User: The target is a carrier domain-containing protein from Actinomycetes.

Target sequence: MDGAKVLSETTPDATAGRDITREVIRSVAAMTRRRPEDITGATRFHQDLDFDSTNVLELLMRLEADLDIEFDPDTFGTSAFETVDSLAAHVRTVFGA

Starting binder: SAEAIFKAILKAFLKMVKEAAEEESPEELKEEIRRDFLENFREFNRLLQEESEDEEEEDEEEEIERMLDFFRLYKKILRILDKLKKEKEKSQ

Co-folded model of the target and the binder:
């Protein structure tokens, strides 16, 4: 079984191996006027950033544009919006799929 | 009713999108749609909060599901825009 062989043949634009968490942090930093270094993967959208559902909606729209991806809203569980890491994990499934 | 008002707002919004697609760049139109949609969603949430006599906050899960419903609608609007642009290009 050659997992490395599959990866080398399916690297569509070199961004597939990128730190998706970093990209989510960039978008959150821009929305909140915070520095990226003040945000971590463990940062909670509601409890730490006071995000409401409008902020989450905007973040999803920003990520689609910035990463040139198309979310399927039906694939989100509510846990995807708890932390930066949980959203990044969901974004990775969009890239990997 | 809130549903009827929402449908009327959506219909007016789609009519504006059709007219703008004939005169504005796709990128400018998408940015305008995104901004207007966020504003409409924020206003809708505010009206729901004002109608609650308990002033009891909704469960976060319910709020997220409503957000996802709006996101689905936003995505449909973008697909309609793309379809209209392609149909216009073919009619030349």
């Amino acid at each position: 079984m050659d997992g490395a062989k599959v990866l080398s043949e399916t690297t569509p634009d070199a961004t597939a191996g990128r730190d998706i968490t970093r990209e989510v942090i960039r978008s959150v930093a821009a929305m909140t006027r915070r520095r990226p270094e003040d945000i971590t993967g463990a940062t909670r959208f509601h409890q730490d950033l006071d995000f409401d559902s409008t902020n989450v909606l905007e973040l999803l729209m920003r990520l689609e544009a910035d990463l040139d991806i198309e979310f399927d809203p039906d694939t989100f569980g509510t846990s995807a919006f708890e932390t930066v890491d949980s959203l990044a994990a969901h974004v990775r499934t969009v890239f990997g799929a | 009713s809130a549903e009827a008002i929402f449908k009327a707002i959506l219909k007016a919004f789609l009519k504006m999108v059709k007219e703008a697609a004939e005169e504005e760049s796709p990128e400018e139109l998408k940015e305008e749609i995104r901004r207007d949609f966020l504003e409409n969603f924020r206003e809708f949430n505010r009206l729901l909060q004002e109608e609650s006599e308990d002033e009891e906050e909704e469960d976060e899960e319910e709020e997220i599901e409503r957000m996802l419903d709006f996101f689905r609608l936003y995505k449909k609007i973008l697909r309609i825009l793309d379809k209209l642009k392609k149909e216009k290009e073919k009619s030349q």

All structures and binding outcomes here are computed predictions, not measurements.

The first candidate has R34K, L38D and K75R. Binder R34 touches target M61, L38 lies against target L57, E58 and M61, and K75 salt-bridges target E64. Keep, cut, or indifferent?

Advisor: Cut; predicted binding worsens greatly. No reliable bound arrangement emerges, so there are no new contacts to read. L38D is a plausible culprit, putting a negative charge beside target E58 and a hydrophobic patch, but its effect isn't isolated.

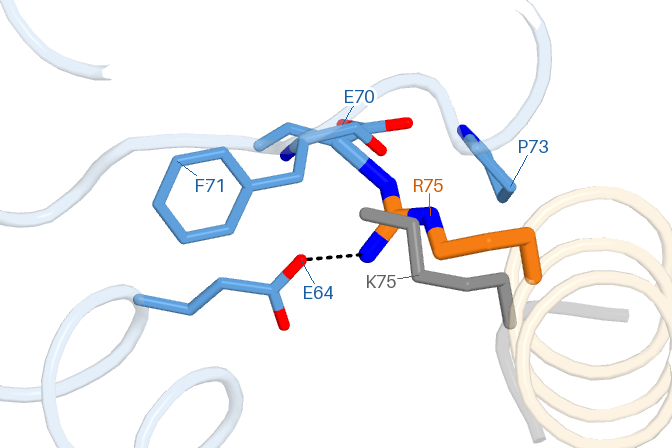
K75R is shown with the old side chain gray, the new one orange, and target E64, E70, F71 and P73 blue. These views use one predicted model apiece and draw its polar contacts as dashes; some don't hold up in repeat predictions, and the text doesn't count them.

User: Are R34F, M67A and L68W good or bad news? R34 meets target M61, M67 spans target S53, V56, L57, L60 and F81, and L68 touches target F76 and F81.

Advisor: Bad news: predicted binding suffers. F34 adds target E58 and R62, and W68 reaches target L60, F71 and P73, but A67 loses target L60, and neither A67 nor W68 touches target F81. Bulk added elsewhere may not compensate for the hollow that alanine leaves.

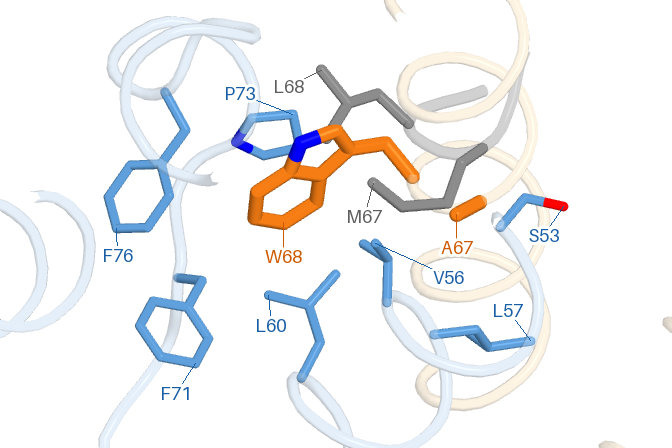
M67A and L68W appear with target S53, V56, L57, L60, F71, P73 and F76.

User: Do R34A, E60Q and F71V make a better or a worse binder? R34 touches target M61, E60 hydrogen-bonds to target H46, and binder F71 sits among target L57, L60, E64, F71 and P73.

Advisor: A worse binder, as modelled. A34 only grazes target M61, Q60 stays against target H46 without the hydrogen bond, and V71 retains just target P73. Valine is probably too short to fill the ring's space, though the other losses may contribute.

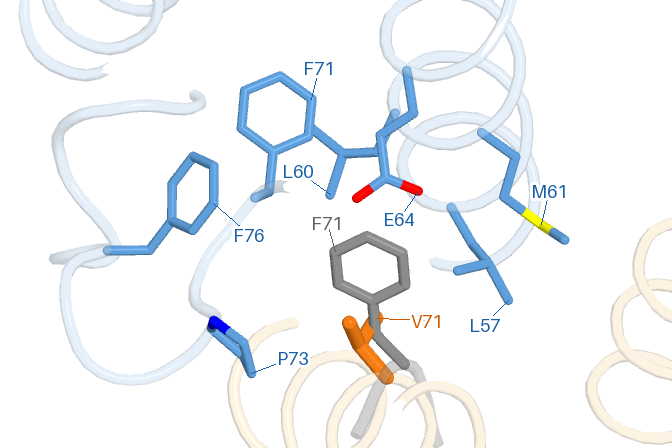
F71V is shown among target L57, L60, M61, E64, F71, P73 and F76.

User: Explain briefly how R34W, I64M and F71I change binding. R34 meets target M61, I64 touches target T78 and F81, and binder F71 fills the patch around target L60.

Advisor: They erode predicted binding severely. W34 still meets target M61, M64 trades target T78 for S53 and V56, and I71 keeps only target L57 and P73. Reshaping both hydrophobic residues on binder helix 3 may spoil its fit.

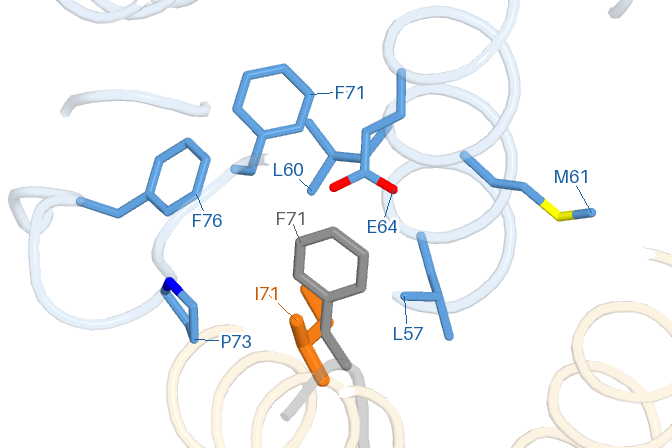
F71I appears with target L57, L60, M61, E64, F71, P73 and F76.

User: Tell me what K30R, R34A and K75Q do to affinity. K30 has no stable target contact, R34 touches target M61, and K75 salt-bridges target E64 and hydrogen-bonds to the target F71 backbone.

Advisor: They raise predicted affinity, so this candidate becomes the parent on which later ones are built. R30 brushes target E64 and A65, and A34 grazes target M61. Q75 keeps the backbone bond and swaps the salt bridge for a hydrogen bond to target E64. A neutral amide seems sufficient there, but the contacts don't reveal which substitution brings the gain.

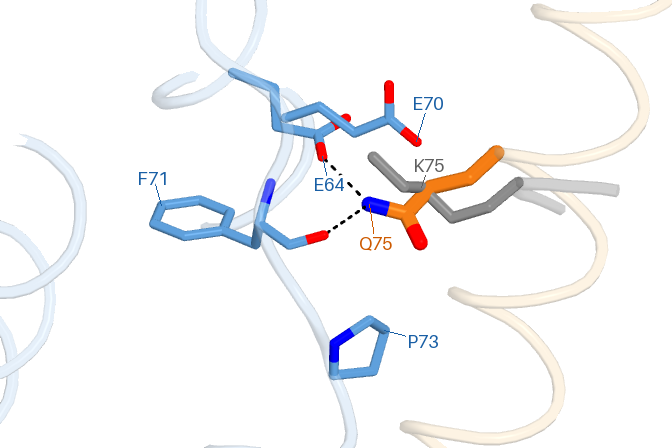
K75Q is shown beside target E64, E70, F71 and P73.

User: Give me a call on R30W, E63T and Y74M: keep, cut, or indifferent? R30 skims target E64 and A65, E63 hydrogen-bonds to target S53, and Y74 rests against target M61.

Advisor: Cut; computed binding is far worse, and the binder has no dependable placement. Threonine may be too short to reach target S53, and methionine may cover target M61 less well than a ring, but both ideas are conjecture.

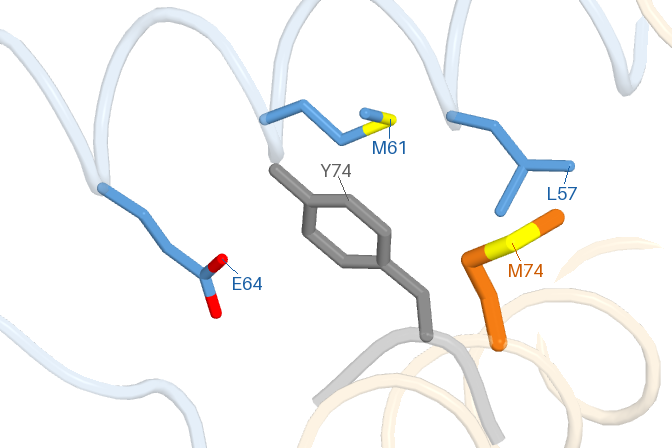
Y74M appears with target L57, M61 and E64.

User: Are L38F, F41M and F70R good or bad news? L38 contacts target L57, E58 and M61, F41 covers target S53, T54 and L57, and F70 grazes target L57.

Advisor: Bad news: predicted binding suffers heavily. R70 lies against target L57, but neither F38 nor M41 maintains contact with the target. This stretch of binder helix 2 seems to disengage, suggesting that shape matters here as well as hydrophobicity.

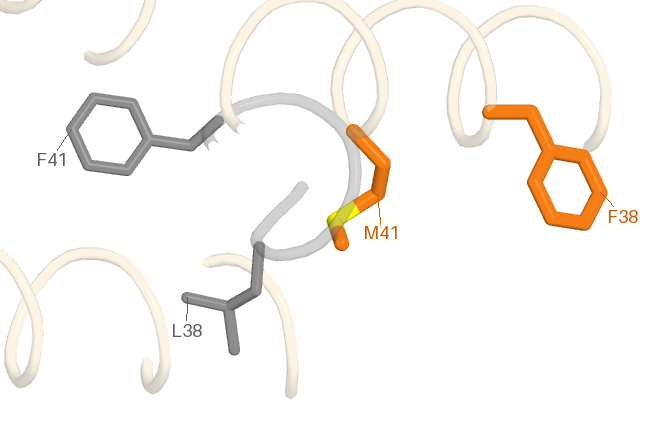
L38F and F41M are shown with the old binder superimposed on the new pose, with no target residue near enough to draw.

User: Would R30Y, L38R and E63Y give a better or a worse binder? R30 brushes target E64 and A65, L38 meets target L57, E58 and M61, and E63 bonds to target S53.

Advisor: A much worse binder, by prediction, with no trustworthy complex to inspect. Arginine could in principle pair with target E58, but burying its charge against target L57 and M61 would probably be costly. The tyrosines may share the blame.

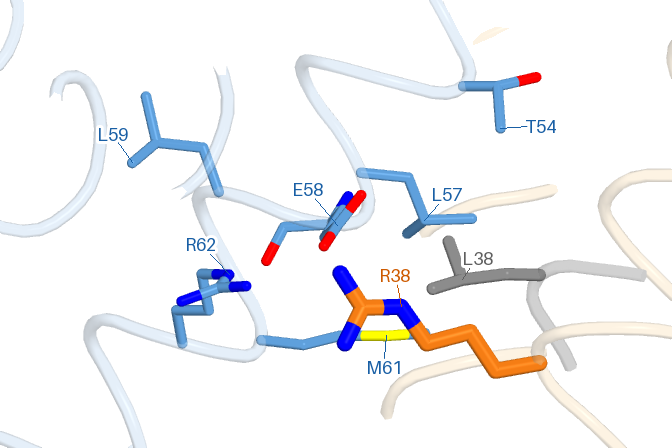
L38R is overlaid on the parent's pose, beside target T54, L57, E58, L59, M61 and R62.

User: How do L10K, E32R and L68K change binding? L10 and E32 make no lasting target contact, while L68 touches target F76.

Advisor: They boost predicted binding, and all three pass into the new parent. K68 lies along target P73 and F76 and hydrogen-bonds to both backbones. Lysine plausibly suits this spot because its carbon chain preserves packing while its amine reaches carbonyl oxygens. Binder F37 also gains target L57, and N45 bonds to target S53, though no substitution can be credited alone.

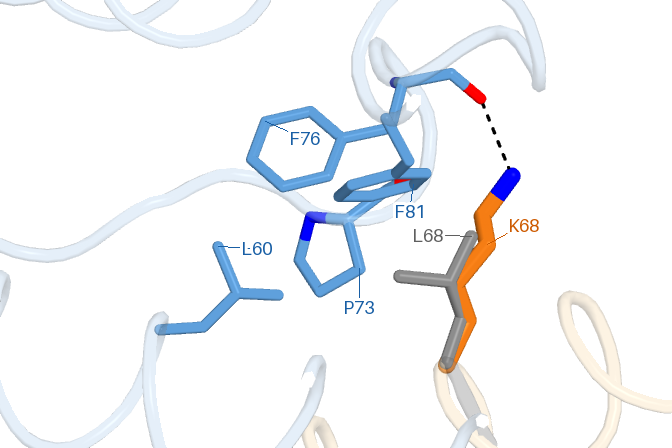
L68K appears with target L60, P73, F76 and F81.

User: What do M67Q, F71L and K83R do to affinity? M67 contacts target L57, L60 and F81, binder F71 contacts target L57, L60, M61, E64, F71 and P73, and K83 has no regular target partner.

Advisor: They lower the expected affinity. Q67 leaves its hydrophobic partners for target V56 and a bond to the target S53 backbone. L71 holds only target L57 and P73, and R83 stays unengaged. Thinner hydrophobic packing is the likely cost.

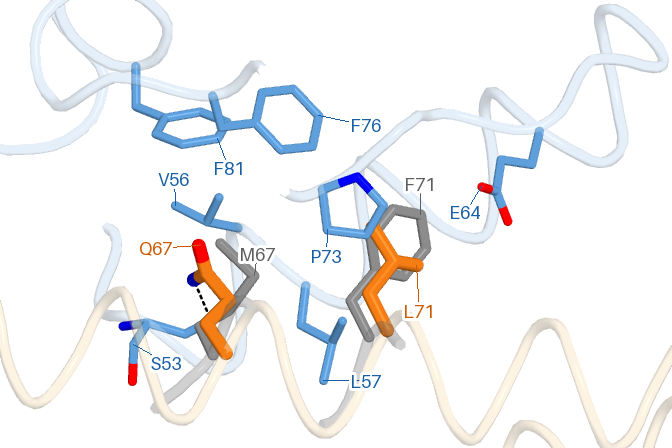
F71L and M67Q are shown with target S53, V56, L57, E64, P73, F76 and F81.

User: Keep, cut, or indifferent on F37V, I64L and F71L? F37 touches target L57, I64 meets target T78 and F81, and binder F71 spans the patch between target L57 and P73.

Advisor: Indifferent; predicted binding is about flat, and the parent stays. V37 shifts to target M61, L64 adds target G77, and L71 again keeps only target L57 and P73. Leucine is tolerated at 71 in this company, which casts suspicion on M67Q in the previous candidate.

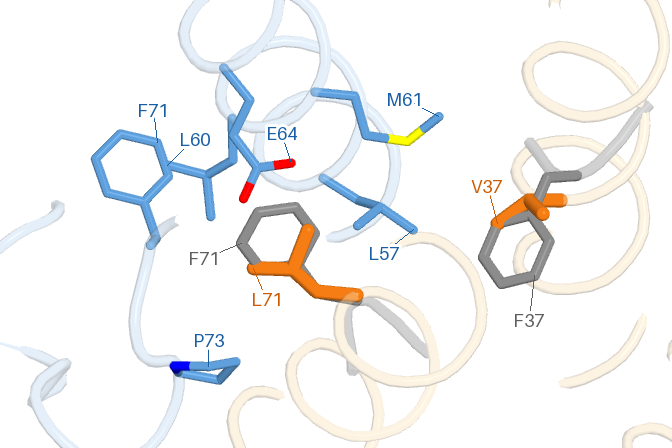
F71L and F37V appear with target L57, L60, M61, E64, F71 and P73.

User: Are F13L, I64L and D69E good or bad news? Only I64 consistently touches the target, at T78 and F81.

Advisor: Bad news: modelled binding suffers. L64 adds target G77, L13 and E69 remain unengaged, and binder Q75 loses its packing against target E64. The previous candidate shows those contact changes too, so they don't explain the drop. F13L might loosen the binder's own fold.

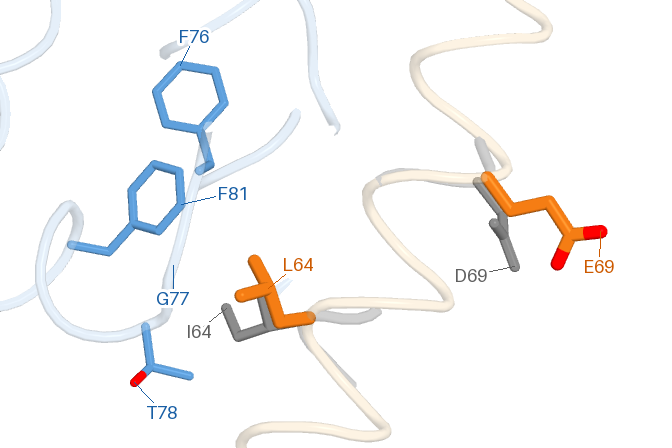
I64L and D69E are shown with target F76, G77, T78 and F81.

User: Assess whether L38A, E62A and M67Q make a better or a worse binder. L38 covers target L57, E58 and M61, E62 lacks a stable target contact, and M67 meets target L57, L60 and F81.

Advisor: A worse binder is predicted. A38 merely skims the target, and A62 stays unengaged. Q67 touches target F76 and again bonds to the target S53 backbone. That bond and a new salt bridge from K68 to target D74 apparently cannot repay the lost hydrophobic contact.

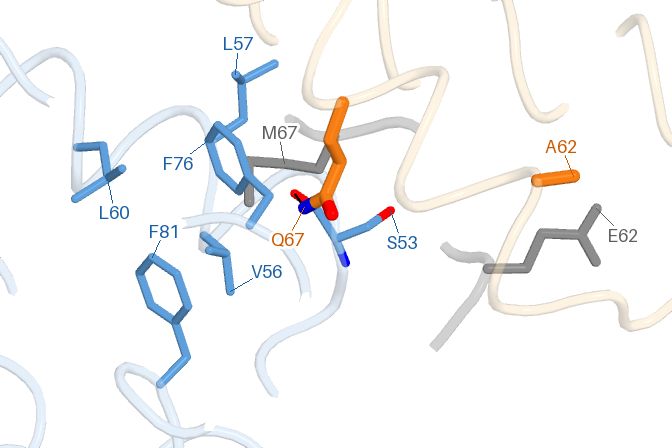
M67Q and E62A appear with target S53, V56, L57, L60, F76 and F81.

User: Explain how A34L, F41E and E63D change binding. A34 grazes target M61, F41 lies over target S53, T54 and L57, and E63 touches target S53.

Advisor: They erode computed binding. L34 reaches target M61 and R62, and E41 hydrogen-bonds to target S53 and T54, while D63 hardly reaches target S53. Stripping water from a carboxylate beside target L57 may cost more than the new bonds return.

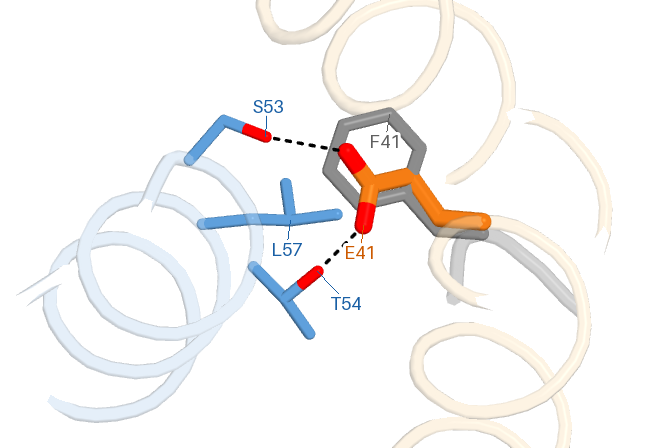
F41E is shown against target S53, T54 and L57.

User: Tell me what L48V, I64L and F71L do to affinity. L48 has no lasting target contact, I64 meets target T78 and F81, and binder F71 fills the patch around target L60.

Advisor: They leave predicted affinity essentially unchanged, so the parent stands. V48 remains unengaged, L64 adds target G77, and L71 keeps target L57 and P73. The leucine pair again looks tolerable, though one substitution could be offsetting the other.

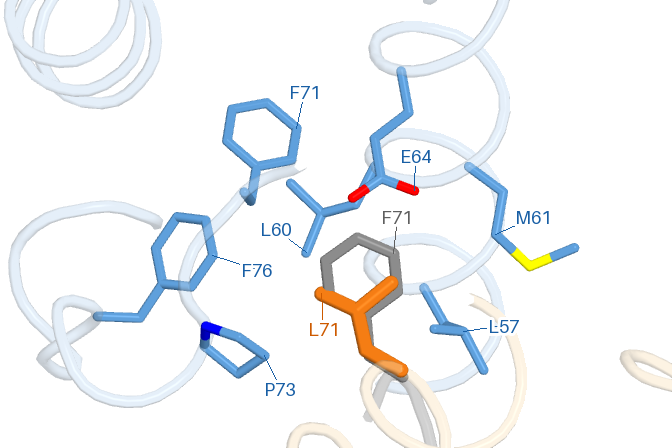
F71L appears among target L57, L60, M61, E64, F71, P73 and F76.

User: Your call on F37Q, E63M and F71M: keep, cut, or indifferent? F37 touches target L57, E63 touches target S53, and binder F71 reaches from target L57 to P73.

Advisor: Cut; predicted binding worsens. Q37 moves to target M61, M63 only brushes target S53, and M71 retains all the ring's partners except target F71. Hydrogen bonds from binder N45 to target S53 and binder K68 to target P73 disappear, so the cost may be spread across the interface.

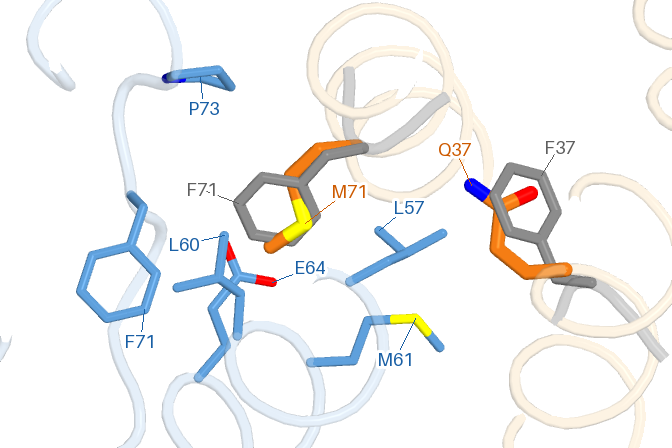
F71M and F37Q are shown with target L57, L60, M61, E64, F71 and P73.

User: Are L38K, F71I and R79H good or bad news? L38 contacts target L57, E58 and M61, binder F71 occupies the patch around target L60, and R79 salt-bridges target E70.

Advisor: Bad news: binding is expected to suffer. K38 forms a salt bridge with target E58 but abandons target L57 and M61. I71 keeps target L57, L60 and P73, and H79 hydrogen-bonds to target E70. The new charge pair seems a poor exchange for hydrophobic coverage.

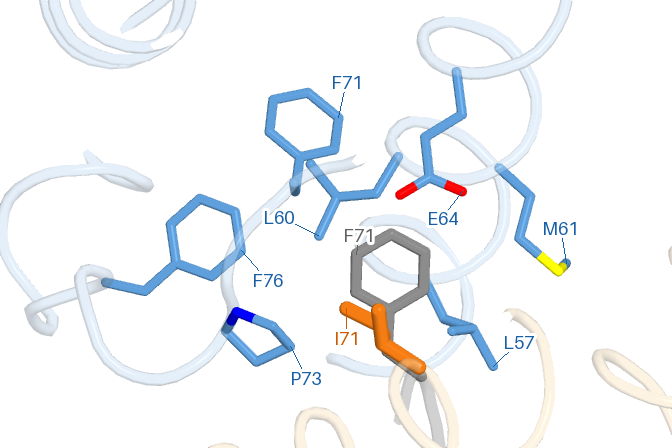
F71I appears beside target L57, L60, M61, E64, F71, P73 and F76.

User: Which design comes out best overall?

Advisor: The current parent, which is predicted to bind better than the starting design and has a confidently modelled interface. It combines K30R, R34A and K75Q with L10K, E32R and L68K.

Final binder: SAEAIFKAIKKAFLKMVKEAAEEESPEELRERIARDFLENFREFNRLLQEESEDEEEEDEEEEIERMKDFFRLYQKILRILDKLKKEKEKSQ

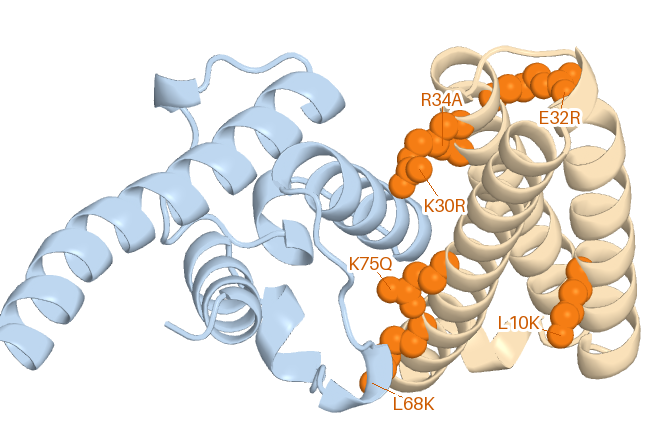
The whole final complex shows the target in pale blue, the binder in pale orange, and side chains that differ from the start as orange spheres.

User: What does this target want from a binder?

Advisor: The predictions favor a hydrophobic center, supplied by binder helices 2 and 3, over target L57, L60, M61 and F81. On the binder, that means leucine at 38, phenylalanine at 41 and methionine at 67, supported by F37, I64 and Y74. Binder F71 gives broad coverage, although leucine there is comparable when paired with I64L.

Around that center, they favor polar side chains that reach specific partners. Binder K68 bonds to the backbone of target P73 and F76, Q75 to target E64 and the target F71 backbone, and N45 to target S53. Binder R72 and R79 pair with target D74 and E70, while alanine suffices at binder position 34.

The predictions argue against charge or a big size change at binder position 38, glutamate or methionine at 41, alanine or glutamine at 67, and beta-branched valine or isoleucine at 71. Every candidate replacing binder E63 also fares worse. Because the substitutions come in groups, these are inferences, but the recurring preference is for polar bonds at the rim with the hydrophobic center left intact.